Student: How does a binder hold on to a surface that mixes greasy side chains, charged groups and backbone that can hydrogen-bond just as well with water? That is the problem on our target, 2-amino-4-hydroxy-6-hydroxymethyldihydropteridine diphosphokinase from Corynebacterium.

The target sequence is: MRAVLSIGSNMAESKQLLYTVFDEFAKETIAHSSIHLTAPWGVTDQADFLNAVLIVEVAEGPYALLRRCQKLEQNAHRVRERRWGPRTLDVDIVQIEGVTSNDPVLLLPHPWAHQRAFVLAPWLEADPTAKLGQESVEKLLNDVIKEA

The starting minibinder, 71 residues long, is: MDWSFAIIKDKKGNLFGAMLFKGKIISIVLLGDGEESMDAPYEVVKKLPNANEFRKEVKKQRKFLAELKKQ

Backbone model:
């Protein structure tokens, strides 16, 4: 099944945390973005966040993919808890092609991705023709920017 | 039409990609492994006409920087 993953981190060593996700999905990744600084935000107020998007083709089902994503987050939390305390890696499933879910633990498509420039901008880099459901990612990103 | 794409250089000489909407930076794309922030002010080094050309140029710059690191 084809899935779109959004990954993010907000700590000083955060690029290395994002690489753990790239490494986990390396054989399954069909396209990915570069790492983005996404609060344009981000050159002010020192709240620097790093974000990326991966487009993957995986053989497992939605909940098995969710478990992989959660394990990556948990591993990062264990390492960072000794040094910094709070969780510093997010691995979100944005959509799975042909799948909808109203399960509270696995909402598909992701209910807020359509409003998040930090998801939409790297996704557009990875795939200029990307769609979230039936909506162009480029159009959604334009809408987010206009509302800001 | 409202989107533009560029390679930019910060005051320390580090290169980044930039995705802009109506002239404002929306996203800064990291090209190298060493920098996780962009120091203002910046200058535009190269404008790119669309997202496809931007994607190609980003891959080119990342490859170039990776090879310099081996030296």
């Amino acid at each position: 099944m084809r899935a779109v993953l959004s990954i993010g981190s907000n700590m000083a060593e955060s690029k290395q945390l994002l690489y753990t996700v790239f490494d986990e999905f390396a054989k399954e990744t069909i396209a990915h973005s570069s790492i983005h600084l996404t609060a344009p935000w981000g050159v002010t107020d020192q709240a620097d966040f790093l974000n990326a998007v991966l487009i993957v083709e995986v053989a497992e089902g939605p909940y098995a993919l969710l478990r992989r994503c959660q394990k990556l987050e948990q591993n990062a939390h264990r390492v960072r808890e000794r040094r910094w305390g709070p969780r510093t890696l997010d691995v979100d499933i944005v959509q799975i092609e042909g799948v909808t879910s109203n399960d509270p633990v696995l909402l598909l498509p992701h209910p807020w991705a359509h409003q998040r420039a930090f998801v939409l901008a790297p996704w557009l880099e990875a795939d200029p023709t990307a769609k979230l459901g039936q909506e162009s990612v480029e159009k959604l990103l334009n809408d987010v920017i206009k509302e800001a | 039409m409202d989107w533009s794409f560029a390679i930019i250089k910060d005051k320390k000489g580090n290169l980044f990609g930039a995705m802009l909407f109506k002239g404002k930076i929306i996203s800064i794309v990291l090209l190298g492994d060493g920098e996780e922030s962009m120091d203002a002010p910046y200058e535009v080094v190269k404008k790119l006409p669309n997202a496809n050309e931007f994607r190609k140029e980003v891959k080119k710059q990342r490859k170039f920087l990776a090879e310099l690191k081996k030296q």

Tutor: It has to cover nonpolar surface while giving any buried polar group a new partner. We can examine that through a ranked series of mutants, each compared with the parent sequence, meaning the best design up to that point. Structures and outcomes alike are computed, and none has been confirmed by experiment.

Student: What happens with S to M at position 27, in the binder's third strand?

Tutor: That mutant scores far below the parent sequence. S27 makes a hydrogen bond to the target's H36, whereas with methionine the binder cannot be placed on the target with any confidence. Losing the hydroxyl and adding bulk could both matter, but there are no reliable new contacts to judge from. Serine stays.

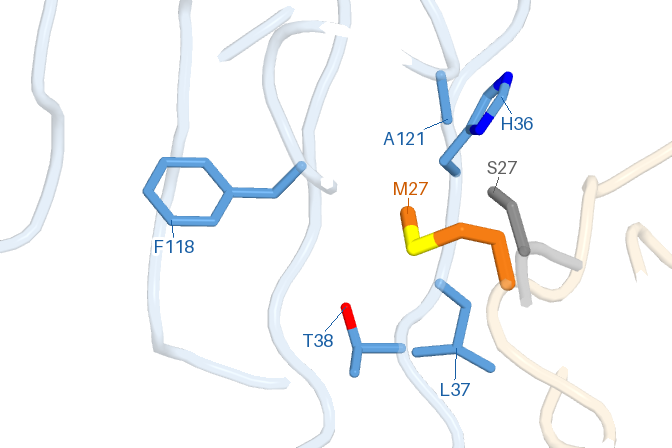
S to M at position 27, with the old side chain in gray, the new one in orange, and target residues including H36, L37 and T38 in blue. Dashes in these pictures mark polar contacts in a single prediction; only those that persist from model to model count as bonds in the text.

Student: And A to I at position 51, in the first helix?

Tutor: It is a large predicted gain. Alanine only grazes the target's P128, while isoleucine rests against it, probably because the larger hydrocarbon fills a gap beside the proline ring.

Other contacts shift too. The binder's I26 gains a backbone hydrogen bond with target A39, and its L30 and G34 engage target K15 as G32 and D33 lose their backbone bonds to that lysine. Binder W3 also stops packing against target N142. The benefit may therefore involve how the whole binder sits. I51 joins the parent sequence.

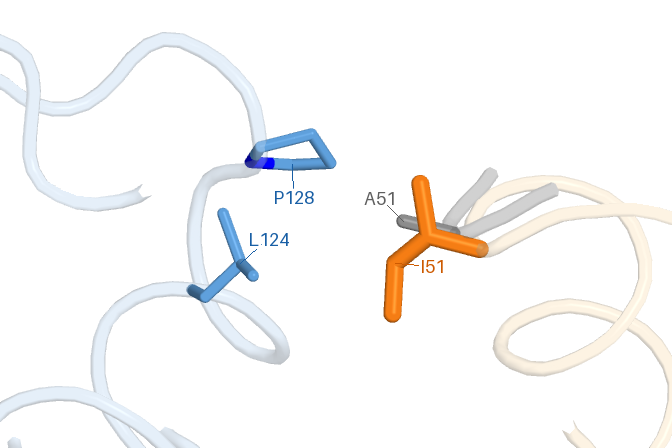
A to I at position 51, with target L124 and P128.

Student: What about D to E at position 33, in a loop?

Tutor: The two score about level. In this parent sequence the aspartate only brushes the target's K15, and glutamate does the same. The charge is unchanged and the extra carbon finds no new partner, so D33 is kept.

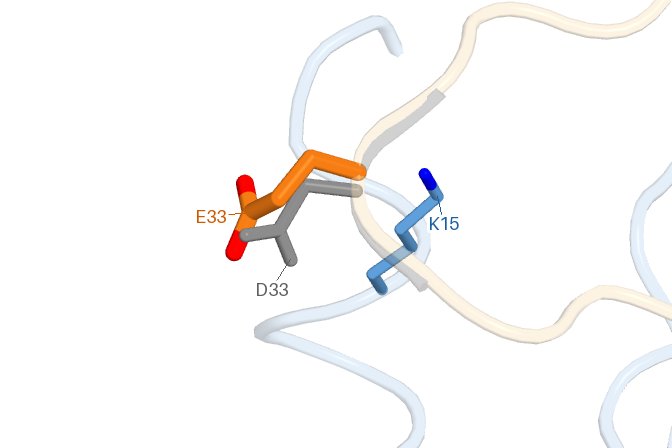
D to E at position 33, with target K15.

Student: How does R to N at position 55, in the first helix, fare?

Tutor: The modelled interaction gets much weaker. R55 hydrogen-bonds to the backbone of the target's E125 and A126 and lies against E125 and P128. Asparagine keeps only the bond to E125, and the binder's strand and loop contacts rearrange as well. Arginine seems to suit this spot because its long stem provides packing while its tip offers several hydrogen-bond donors. It remains in place.

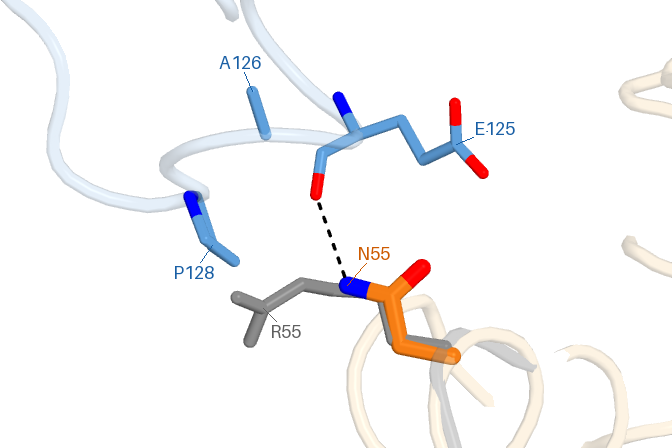
R to N at position 55, with target E125, A126 and P128.

Student: What does E to L at loop position 36 do?

Tutor: It is predicted to be harmless, with no advantage. E36 forms a salt bridge with the target's K15 and touches its L37 and L50. Leucine makes only glancing contact with L37, and the binder's L30 and G34 lose their contacts with K15. The salt bridge apparently adds little overall, as often happens when water competes for the charges. The parent sequence is unchanged.

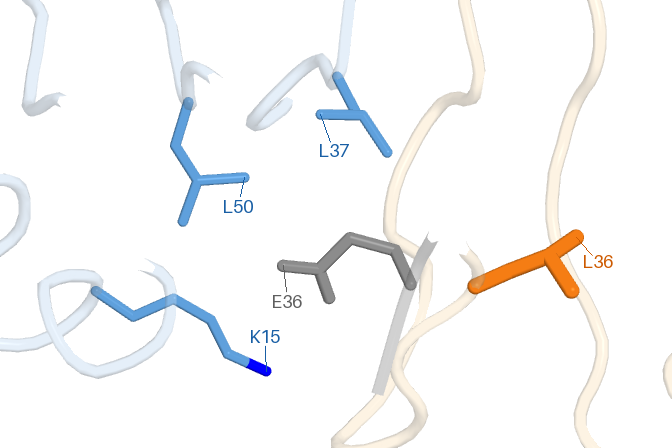
E to L at position 36, with target K15, L37 and L50.

Student: And I to V at position 26, in the third strand?

Tutor: The prediction hardly moves. Like isoleucine, valine pairs its backbone with the target's A39 and sets its side chain against target I145. Both are branched, nonpolar residues well suited to strands, and the missing carbon seems dispensable. I26 is retained.

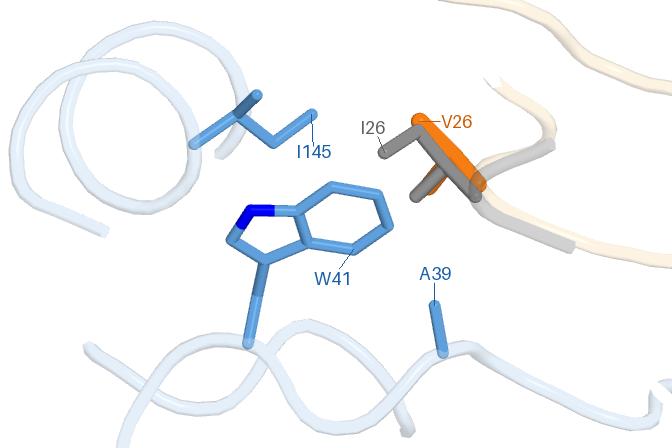
I to V at position 26, with target A39, W41 and I145.

Student: R to E at position 62 reverses a charge in the first helix. What follows?

Tutor: The mutant comes out about even with the parent sequence. Arginine and glutamate each hydrogen-bond to the target's S34. Serine can both donate and accept hydrogen bonds, which may be why either charge is tolerated. The substitution is not carried forward.

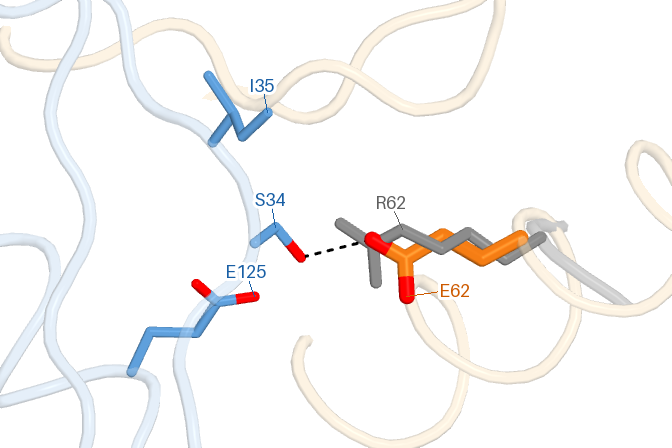
R to E at position 62, with target S34, I35 and E125.

Student: What about R to G at position 62?

Tutor: That is a predicted loss. The bond to target S34 disappears, and glycine has no consistent contact of its own. Elsewhere, binder I26 loses its backbone bond with target A39, and the loop trades some contacts for others. The missing side chain may be responsible, though glycine's flexibility also tends to destabilize helices. The parent sequence stands.

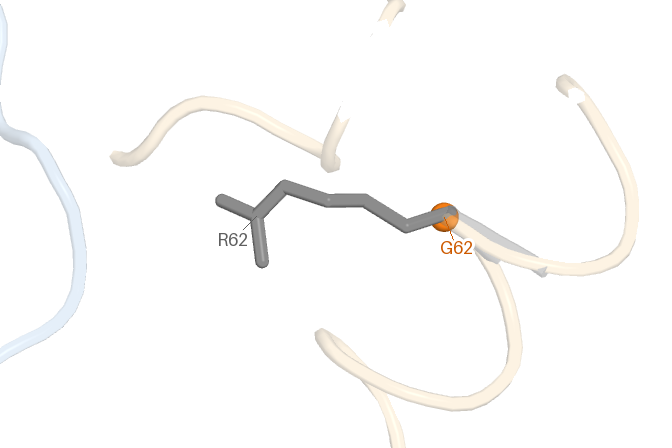
R to G at position 62, with the old binder laid onto the new pose and no target residue near enough to draw.

Student: How does P to D at loop position 41 compare?

Tutor: It scores about the same. Neither residue keeps a lasting contact with the target, so even this considerable change in shape and charge seems to matter little to the interface. Proline stays.

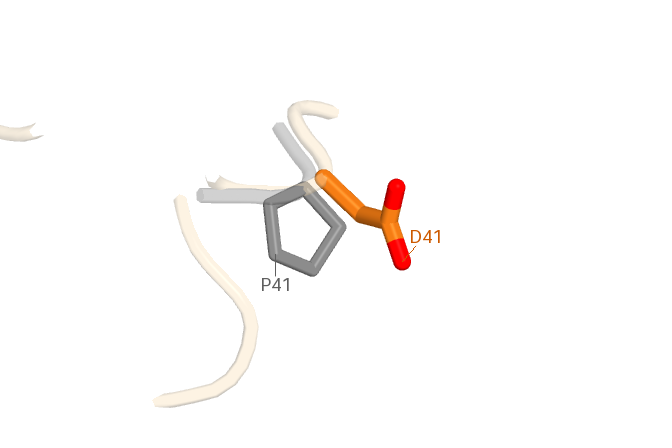
P to D at position 41, with no target residue close enough to show.

Student: What happens with L to R at position 30, just past the third strand?

Tutor: It falls far behind in the prediction. L30 nestles among the target's K15, I35 and L50 and shares a backbone hydrogen bond with I35. Arginine holds none of these contacts. Binder I26 also loses its bond with target A39, and new packing by the binder's I25, S27 and V29 does not compensate. A positive charge is probably unwelcome between nonpolar side chains and a lysine, and leucine is kept.

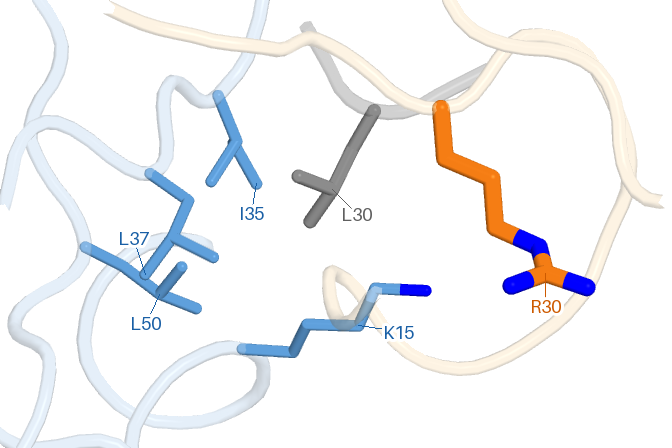
L to R at position 30, with target K15, I35, L37 and L50.

Student: And L to M at position 30?

Tutor: This substitution is predicted to be harmless. Methionine preserves the packing against target K15 and I35 and the backbone bond, though not the contact with L50. The binder's I25 and I28 pick up contacts with target W41, while its E36 and M38 lose some of theirs. Set beside arginine, this suggests that the position needs a nonpolar side chain but allows some freedom of shape. With no gain, L30 remains.

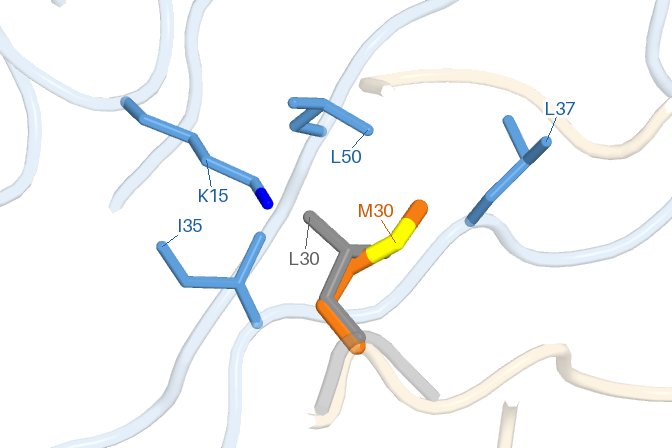
L to M at position 30, with target K15, I35, L37 and L50.

Student: What does M to F at loop position 38 give?

Tutor: Roughly a tie in the prediction. M38 lies across the target's L37, T38 and A39, whereas phenylalanine just skims L37. Binder I26 loses its bond with target A39, while L30, G32 and D33 on the binder gain contacts. These changes might offset each other, but the contacts do not clearly explain the tie. Methionine is retained.

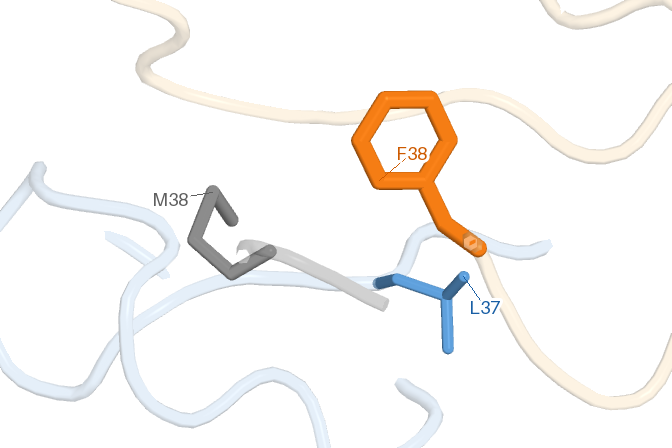
M to F at position 38, with target L37 and the old binder laid onto the new pose.

Student: How about I to A at position 28, in the third strand?

Tutor: It is predicted to be harmful. Alanine keeps the backbone hydrogen bond with the target's L37 but gives up isoleucine's packing against that residue. Although a few contacts appear elsewhere, the flanking backbone bonds are lost, from binder I26 to target A39 and from binder L30 to target I35. The larger side chain probably helps seat the whole strand, and I28 stays.

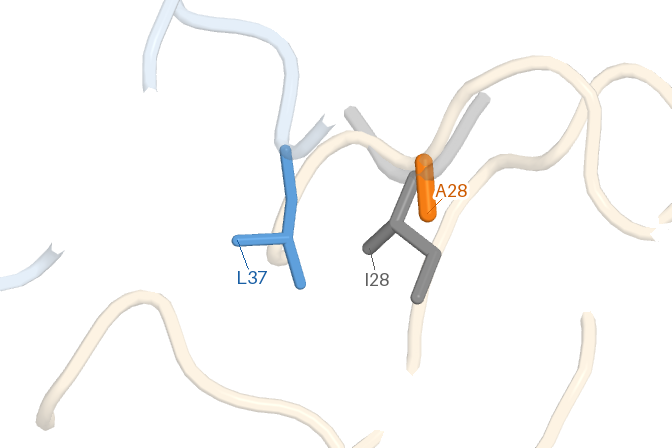
I to A at position 28, with target L37.

Student: What is the effect of I to S at position 26?

Tutor: A large predicted loss. Serine scarcely reaches the target's I145, and the backbone bond with target A39 is gone. Binder E36 also loses its contacts with target K15 and L37. Since valine is tolerated here, the likely requirement is a branched, nonpolar side chain that covers I145 and steadies the backbone. The parent sequence keeps isoleucine.

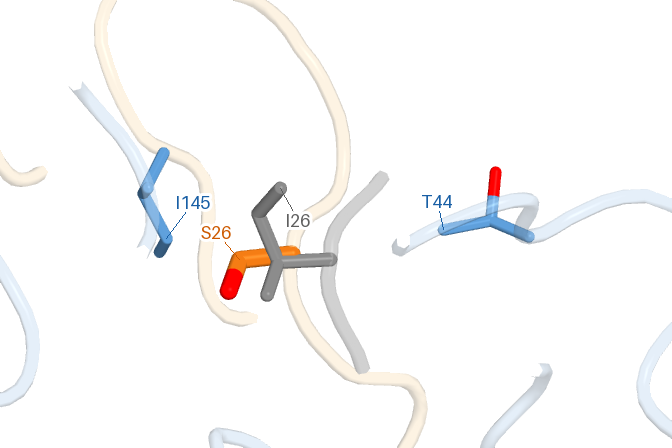
I to S at position 26, with target T44 and I145.

Student: And E to P at position 36?

Tutor: The modelled interaction gets stronger. Proline gives up glutamate's salt bridge with target K15 and its contact with L50, but still touches L37 and now meets the target's M11. The binder's D33 takes over the salt bridge, and its G32 replaces G34 in making a backbone bond to K15. Leucine brings no gain here, so nonpolar character alone is an unlikely explanation. Proline's ring may hold the loop in a more suitable shape. P36 is carried forward alongside I51.

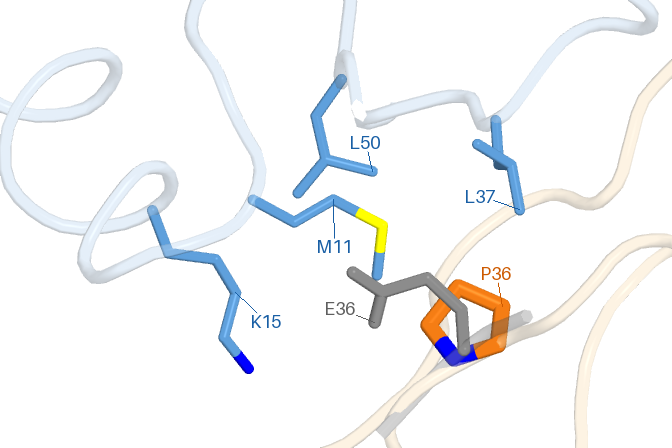
E to P at position 36, with target M11, K15, L37 and L50.

Student: What about R to Q at position 62?

Tutor: It comes out ahead in the prediction. Glutamine hydrogen-bonds to the target's S34 just as arginine does, so the contacts do not account for the difference. Given that glutamate ties and glycine loses, a neutral side chain that keeps the bond may fit best, although those comparisons use the earlier parent sequence. Q62 is adopted.

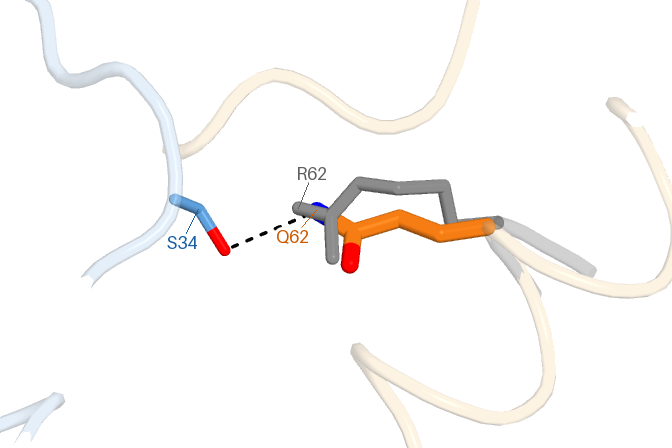
R to Q at position 62, with target S34.

Student: How does M to R at position 1 fare?

Tutor: It scores on a par with the parent sequence. Methionine, at the binder's N-terminus, makes only faint contact with the target's E138, and arginine finds no stable partner. An opposite charge nearby does not ensure a salt bridge, perhaps especially at a mobile chain end. M1 is kept.

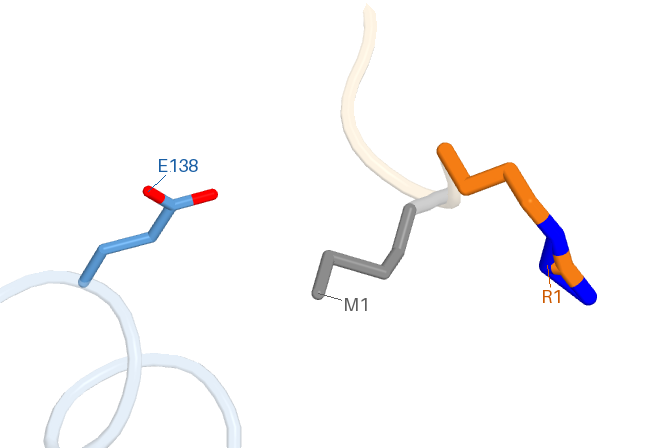
M to R at position 1, with target E138.

Student: Which design ranks highest overall?

Tutor: The one combining A to I at position 51, E to P at position 36 and R to Q at position 62. It scores far above the starting design, and its interface is predicted with confidence.

Its sequence is: MDWSFAIIKDKKGNLFGAMLFKGKIISIVLLGDGEPSMDAPYEVVKKLPNINEFRKEVKKQQKFLAELKKQ

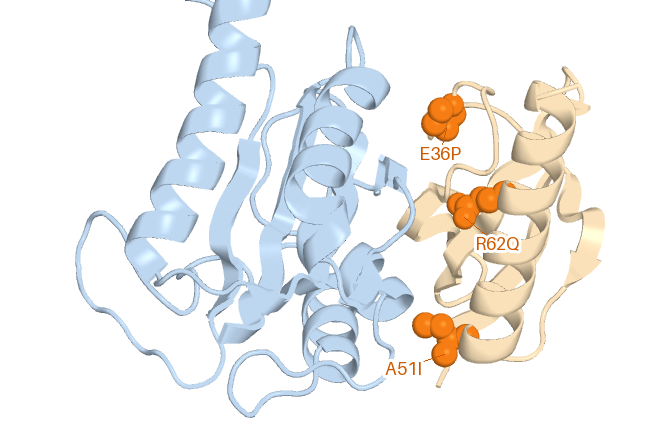
The whole final complex, with the target in pale blue, the binder in pale orange and the side chains that differ from the start as orange spheres.

Student: So what does this target want from a binder?

Tutor: The predictions favor a strand and adjoining loop that pair binder positions 26, 28 and 30 with the backbone of target A39, L37 and I35. Each does best with a substantial nonpolar side chain: isoleucine or valine at 26, isoleucine at 28, and leucine or methionine at 30. Among them, serine at 27 hydrogen-bonds to target H36 and T38. The binder's W3 and F21 cover the target helix around I145, though no mutant tests them.

On the binder's helix, the preference is for isoleucine at 51 against target L124 and P128, arginine at 55 reaching the backbone of target E125 and A126, and glutamine at 62 beside target S34. Proline is favored at loop position 36, while positions 1, 33, 38 and 41 tolerate the substitutions examined. The predictions argue against methionine at 27, arginine at 30, and cutting back the side chains at 26, 28, 55 or 62 so far that they lose their packing or hydrogen bonds.